Changing a nanobody's interface with a Paracoccus CsbD family protein

The target is a CsbD family protein from Paracoccus: MEWDRVAKNWLKLREDIQDKWSELSDEEIDIVAGNRERLAGKLQEKYGWTREHAEGEVDRFLRMGGTHGPGGGPDD

The starting nanobody, numbered sequentially along its chain, is: QVQLVETGGGLVQAGGSLRLSCVASGGNGYIAAMGWFRQAPGKERDFVAGILLSLGTTYYQDSVKGRFTISRDNAKNTVYLQMNSLKPEDTAVYYCKAHLSDRSRRGVVYEVWGRGTLVTVSS

The two are predicted to dock like this:
């Protein structure tokens, strides 16, 4: 079930984002919609970071989630 | 304690149309996605259509593409299934399903089903 899988992954991603960056509201996380560039841009806005720094934080965050393979659990 | 209530089922002639509604109410959940499944007599419950509420992305079973349309009203936590060009093989009990997280309990995610609404398409 592709729809079920995407829905569950989105719920997990939302939880991980809220845990990592508590300054992001529910509405801001929805606008980001799991898009790497949008997340980096929102973090740049919220924390006053350079684009490169924000992208680095996002890439580190995504790499942590990817180290466990396709069904990897949360780690942090 | 989120509950899903389906409405709009009934008897319709082949070629006709019906619109199903699913209203989510109660509870303190973030609802990420809502969708429709159906179960014909003697068969397994099969996916029909689904939508990601904040993203708007829609998914359809191939046999209903072009005939069925899922849509949402986020202000009311409601999704609709517009069913056009109905065929006898669309006869089934249609169930609403939601994927949620608990806003007050971190890490708690769950699924909720409605009780279903019967759609009968006569030839």
């Amino acid at each position: 079930m592709e729809w079920d899988r995407v829905a569950k992954n989105w719920l997990k991603l939302r939880e991980d984002i809220q845990d990592k960056w508590s300054e992001l509201s529910d509405e801001e996380i929805d606008i980001v919609a799991g898009n790497r560039e949008r997340l980096a841009g929102k973090l740049q806005e919220k924390y006053g970071w350079t684009r490169e720094h924000a992208e680095g934080e996002v890439d580190r965050f995504l790499r942590m989630g990817g180290t466990h393979g396709p069904g990897g659990g949360p780690d942090d | 304690q989120v509950q899903l209530v389906e409405t709009g089922g009934g008897l319709v002639q082949a070629g006709g149309s019906l619109r199903l509604s699913c209203v989510a109410s109660g509870g303190n959940g973030y609802i990420a996605a809502m969708g429709w499944f159906r179960q014909a007599p003697g068969k397994e419950r099969d996916f029909v259509a689904g939508i990601l509420l904040s993203l708007g992305t829609t998914y359809y079973q191939d046999s209903v593409k072009g005939r069925f349309t899922i849509s949402r009203d986020n202000a009311k936590n409601t999704v609709y299934l517009q069913m056009n060009s109905l065929k006898p093989e669309d006869t089934a009990v249609y169930y609403c399903k939601a994927h949620l997280s608990d806003r007050s309990r971190r890490g708690v995610v769950y699924e909720v089903w409605g009780r279903g609404t019967l759609v009968t398409v006569s030839s």

All structures here are models, and every effect on binding is predicted from them rather than measured.

The first mutant changes the binder's Y to L at position 30 in CDR1 and K to N at position 97 in CDR3. Predicted affinity decreases from that of the starting design, which remains the template. Y30 packs against target L11, R14 and D30 and hydrogen bonds to D30, whereas leucine, lacking the ring and hydroxyl, reaches only R14. Neutral N97 gives up lysine's salt bridge to target D4 and most of its contact with W3. Either loss could matter.

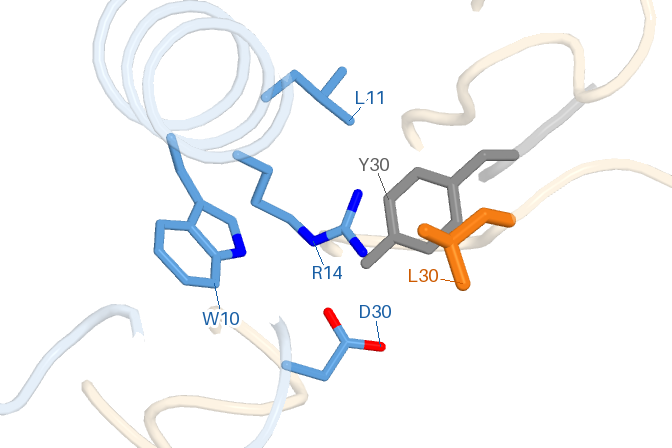
Y to L at binder position 30, with the old side chain gray, the new one orange, and target W10, L11, R14 and D30 blue. Throughout, dashed lines are the polar contacts of just the one model drawn; some don't hold up in repeat predictions, and the text doesn't count them.

Changing G to L at position 50 in CDR2 and H to Y at position 99 in CDR3 decreases predicted affinity sharply. In the template, G50 only grazes target W3, while H99 packs against W3, D4, A7 and K8 and hydrogen bonds to D4. The mutant has no reliable modeled placement, so crowding by the larger side chains is only a guess.

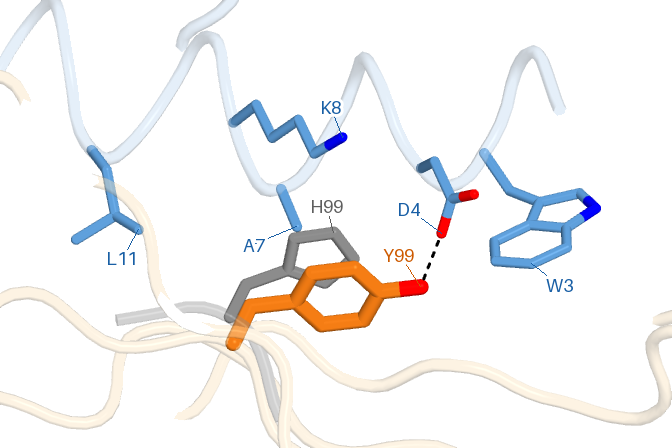
H to Y at binder position 99, with target W3, D4, A7, K8 and L11.

With L to I at position 52 and S to A at position 54, both in CDR2, predicted affinity increases. Isoleucine keeps leucine's contacts with target V6 and A7 and adds W10. Alanine stays against target D30 and also reaches W10, and binder Y30 gains a hydrogen bond to that tryptophan. Reshaping one side chain and removing the other's hydroxyl appear to improve the fit around the aromatic ring. This mutant becomes the template.

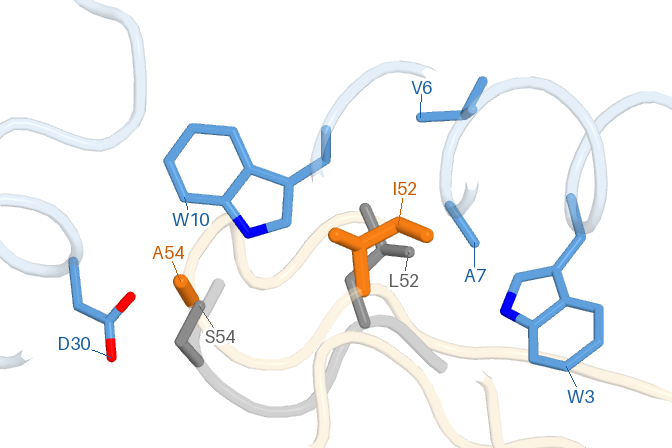
L to I at binder position 52 and S to A at 54, with target W3, V6, A7, W10 and D30.

Next come A to Q at position 54 and R to K at position 103 in CDR3, and predicted affinity decreases. The longer, polar glutamine retains target D30 but loses W10. Lysine preserves arginine's charge, yet its shorter side chain does not hold the salt bridge to target D26. The template is unchanged.

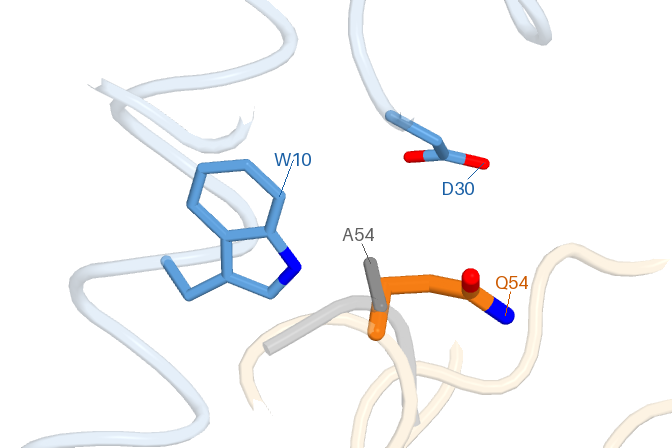
A to Q at binder position 54, with target W10 and D30.

For M to Y at position 34 in CDR1 and Y to L at position 59 in CDR2, predicted affinity decreases, so neither is kept. Residue 34 hardly meets target W3 in either form. Y59 lies against target E2, W3 and V6, and the smaller leucine loses V6. Elsewhere, binder Y30 picks up target D26 but loses L11 and its hydrogen bond to W10, and binder F47 leaves target M1.

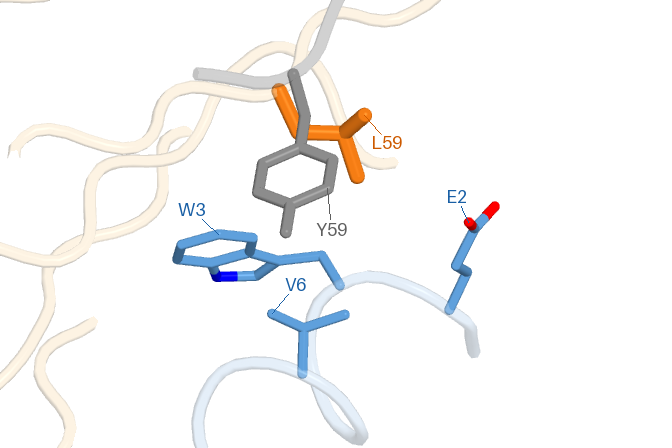
Y to L at binder position 59, with target E2, W3 and V6.

Pairing G to V at position 50 with G to R at position 107 in CDR3 brings a large decrease in predicted affinity. Arginine keeps glycine's backbone hydrogen bond to target E15 and adds salt bridges to E15, D16 and D19, plus a hydrogen bond to the K12 backbone. Valine now presses on target W3. However, binder I51 loses its backbone hydrogen bond to W3, and binder H99 and E111 both lose target K8. Disturbing the fit near W3 may outweigh the new charge pairs, and the template stays.

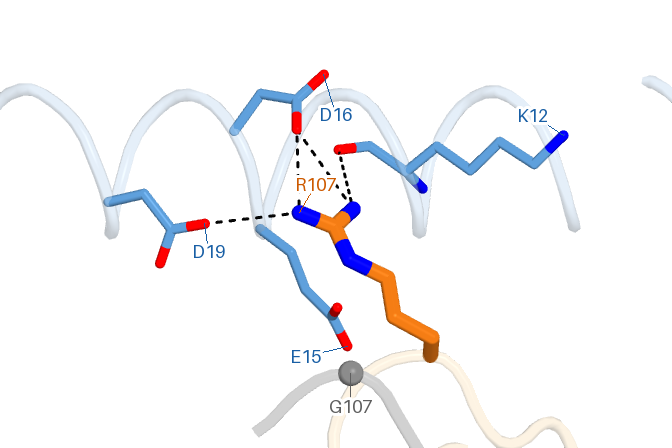
G to R at binder position 107, with target K12, E15, D16 and D19.

When M changes to I at position 34 and G to Y at position 107, predicted affinity is essentially unchanged, and the template is retained. Residue 34 remains marginal. Tyrosine keeps the backbone bond to target E15, lies across E15, D16 and D19, and hydrogen bonds to D16, so a large side chain can fit here. Binder Y30 and F47 lose the same contacts as in the mutant carrying Y34 and L59. The gains may offset those losses, or both may matter little.

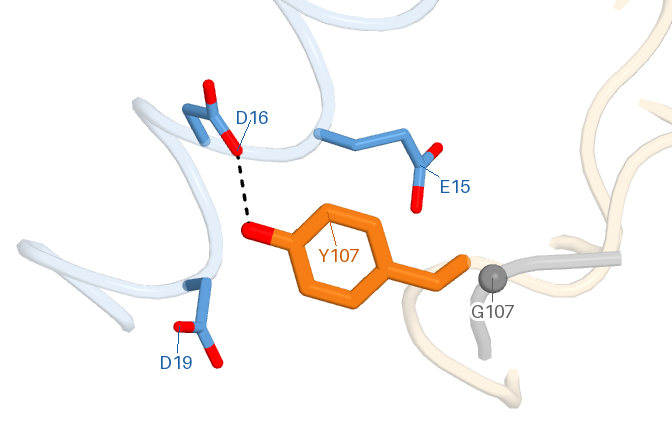
G to Y at binder position 107, with target E15, D16 and D19.

Predicted affinity decreases steeply with G to E at position 35 in CDR1 and Y to T at position 59, and both are dropped. No dependable pose emerges, so the template offers the only clues. G35 sits at the edge of target W3, where glutamate would put bulk and charge beside an aromatic ring. Threonine is probably too short to cover target E2, W3 and V6 as Y59 does.

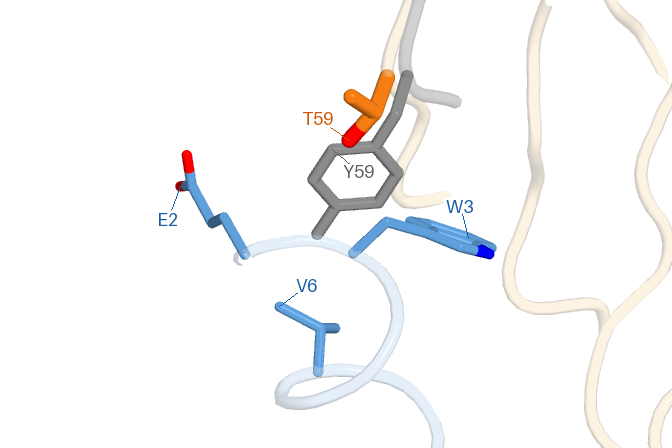
Y to T at binder position 59, with target E2, W3 and V6.

Within CDR3, L to A at position 100 and S to P at position 104 increase predicted affinity. Residue 100 only brushes target L11 before and after. S104 has no lasting contact, but the P104 backbone hydrogen bonds to target R14 and Q18. Binder R105 now packs against target Q18 and D26, forms a salt bridge with D26 and hydrogen bonds to the L24 backbone. In exchange, binder R103 releases D26 and G107 releases E15. Proline restricts backbone rotation and may favor this new loop shape, though alanine could contribute. Both changes enter the template.

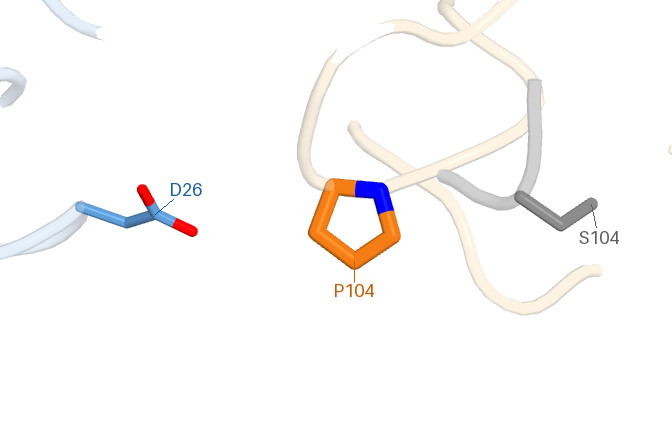
S to P at binder position 104, with the old binder overlaid on the new pose and target D26 shown.

A mutant with L to I at position 55 in CDR2 and R to P at position 105 shows a large decrease in predicted affinity and is set aside. Residue 55 packs against target A33 either way. Proline cannot supply arginine's reach or charge: it loses target Q18, L24 and D26 and merely skims D19. Binder P104 also loses its bonds to R14 and Q18, suggesting that the loop's hold depends on R105.

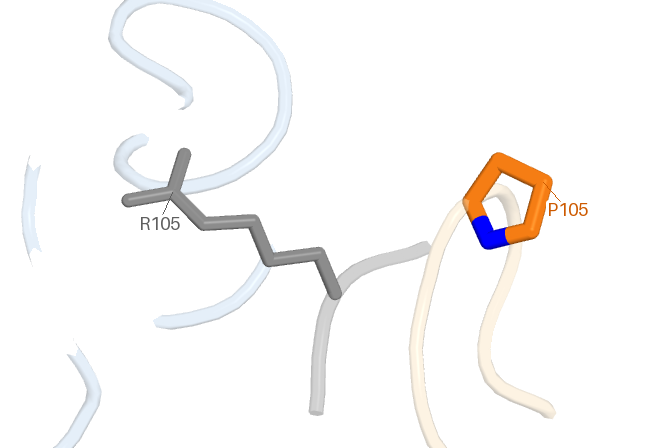
R to P at binder position 105, with the old binder overlaid on the new pose and no target residue near enough to draw.

Changing Y to E at position 30 and A to V at position 100 strongly decreases predicted affinity, leaving the template in place. Tyrosine's packing and its hydrogen bonds to target W10 and D30 give way to a negative charge near the negative D30, which probably repels it. Valine loses even alanine's faint contact with target L11. Binder P104 loses its backbone bonds too, so the effects extend along CDR3.

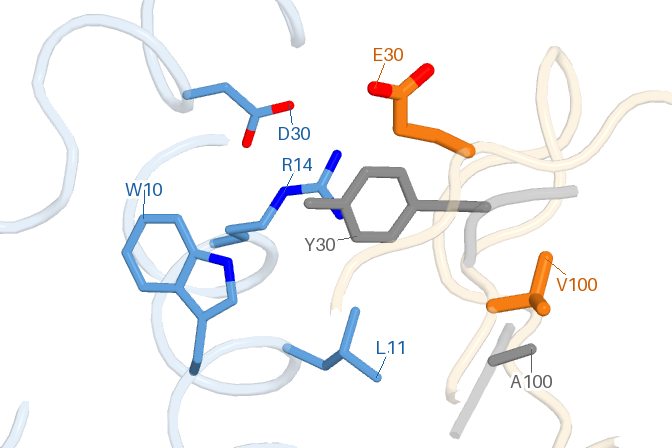
Y to E at binder position 30 and A to V at 100, with target W10, L11, R14 and D30.

With G to H at position 50 and L to E at position 55, predicted affinity decreases greatly, and neither change is adopted. The pose is too uncertain to read. Glutamate seems a poor substitute for leucine against the nonpolar target A33. Histidine, like leucine and valine before it, adds bulk at position 50 beside target W3, hinting at little spare room, although a second change accompanies each.

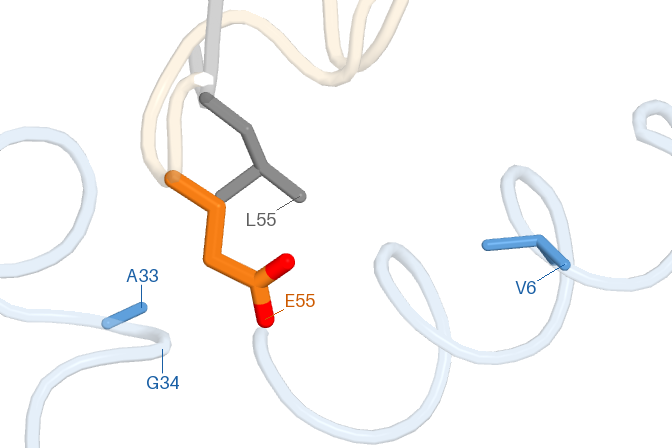
L to E at binder position 55, with target V6, A33 and G34.

The combination of L to P at position 55 and R to G at position 105 also decreases predicted affinity sharply and is discarded. Proline still meets target A33, but neighboring binder A54 loses W10. Glycine, with no side chain, abandons target L24 and D26 and scarcely reaches Q18, while binder P104 loses its bond to Q18. This again points to R105, though proline may also distort CDR2.

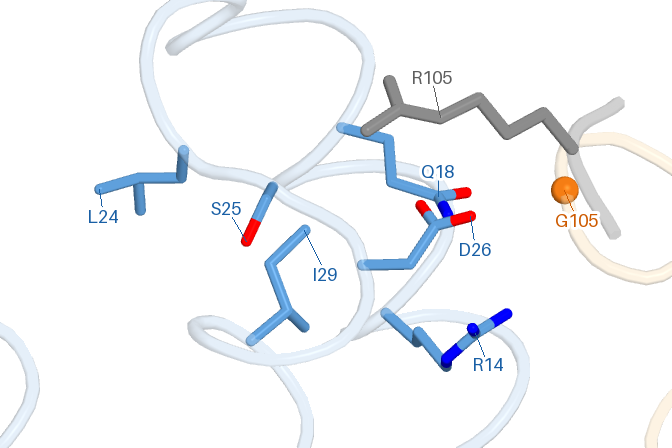
R to G at binder position 105, with target R14, Q18, L24, S25, D26 and I29.

For G to V at position 35 and I to V at position 52, the decrease in predicted affinity is large, and the template stands. V52, a carbon smaller than isoleucine, keeps target W3 and W10 but loses V6 and A7. V35 packs on W3, which glycine only grazes, and binder H99 gains a hydrogen bond to W3. Yet binder F37 loses target M1 and W3, and I51 loses its backbone bond to W3, as though valine nudges the tryptophan out of place.

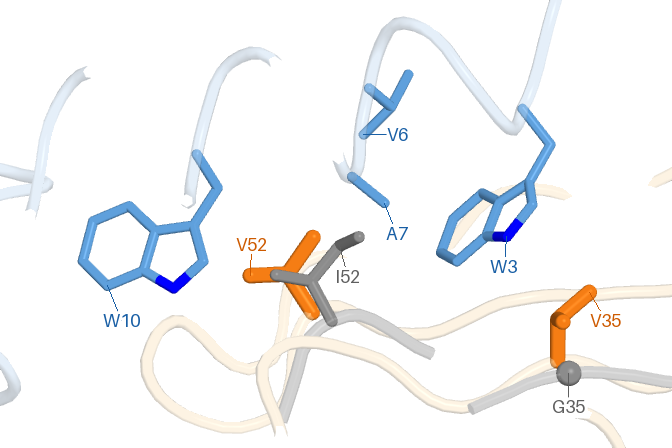
I to V at binder position 52 and G to V at 35, with target W3, V6, A7 and W10.

Changing A to S at position 32 in CDR1 and P to R at position 104 decreases predicted affinity by a wide margin, so neither carries forward. Serine preserves the contact with target L11, although its hydroxyl may suit leucine poorly. R104 finds no stable partner, losing proline's backbone bonds to target R14 and Q18. The loop returns to its earlier contacts: binder R105 lets go, R103 regains target D26, and G107 regains E15.

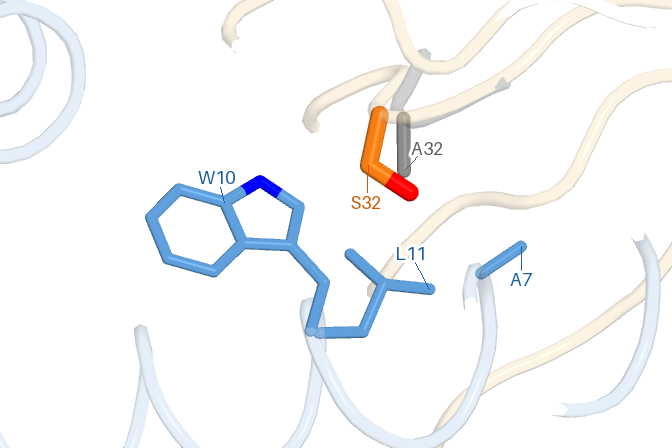
A to S at binder position 32, with target A7, W10 and L11.

Predicted affinity decreases with H to V at position 99 and V to S at position 109 in CDR3, and the template is kept. V99 retains target W3 and A7 but loses D4 and K8, and it has no polar group to replace histidine's hydrogen bond. The small, polar S109 largely gives up valine's packing against target L11.

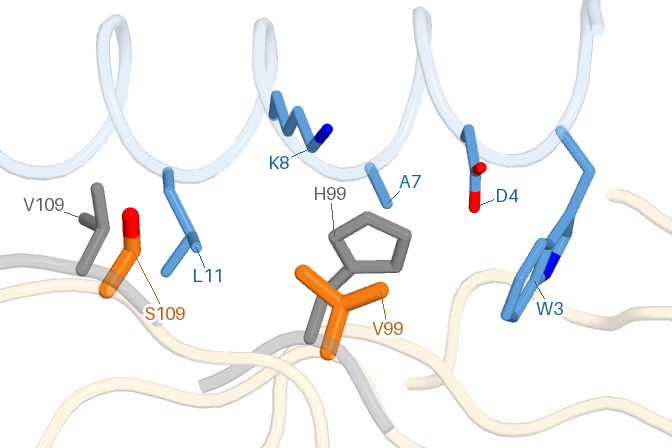
H to V at binder position 99 and V to S at 109, with target W3, D4, A7, K8 and L11.

Changing H to I at position 99 and P to S at position 104 decreases predicted affinity. Isoleucine packs against target W3, D4 and A7 but loses K8 and the hydrogen bond to D4, and binder K97 loses its salt bridge to D4. Serine makes no lasting contact, and the loop again trades R105 contacts for those of R103 and G107. Because A100 is still present, proline looks responsible for the newer loop arrangement. The template stays.

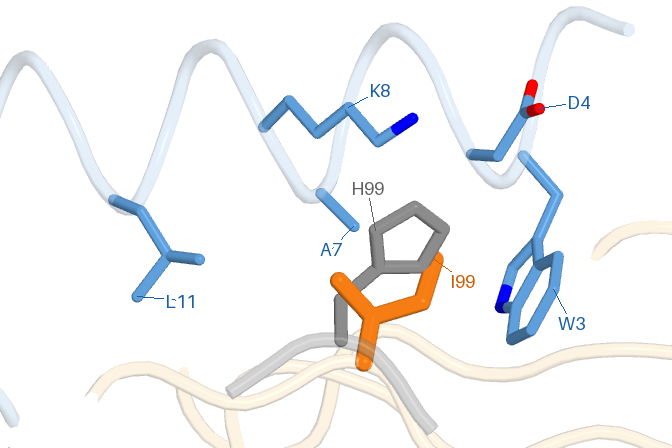
H to I at binder position 99, with target W3, D4, A7, K8 and L11.

The best design carries L to I at position 52, S to A at 54, L to A at 100 and S to P at 104. Its modeled interface is confident, and its predicted affinity is far above the starting design's: QVQLVETGGGLVQAGGSLRLSCVASGGNGYIAAMGWFRQAPGKERDFVAGIILALGTTYYQDSVKGRFTISRDNAKNTVYLQMNSLKPEDTAVYYCKAHASDRPRRGVVYEVWGRGTLVTVSS

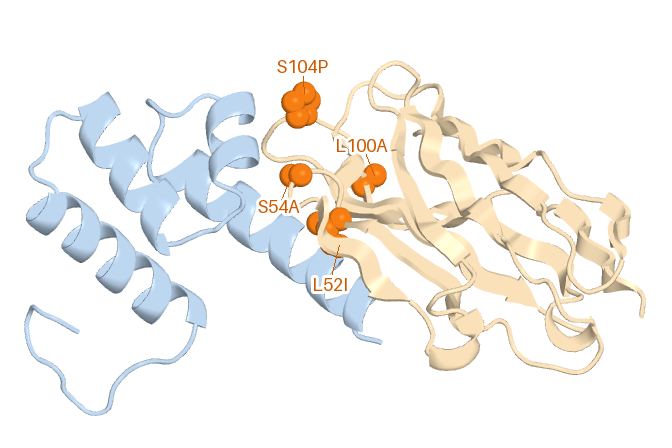
The whole final complex, with the target pale blue, the binder pale orange and side chains differing from the start as orange spheres.

The predictions favor a close fit around target W3, supplied by binder A33, F37, F47, I52, Y59 and the I51 backbone, with glycines at 35 and 50 apparently leaving room. Beside it, they favor positive K97 and hydrogen-bonding H99 against target D4. Around target W10 and L11, they favor isoleucine at 52, a small alanine at 54, nonpolar residues at 32 and 109, and tyrosine at 30, which also bonds to target D30. In CDR3, they favor proline at 104, whose backbone meets target R14 and Q18, followed by arginine at 105 to reach L24 and D26.

The models argue against bulk at binder positions 35 and 50, negative charge at 30, shorter side chains at 52 and 59, and replacing H99, P104 or R105. Extra contacts from position 107 bring no predicted gain in the pairs tried. Since every mutant carries two changes, each preference for a single position remains an inference.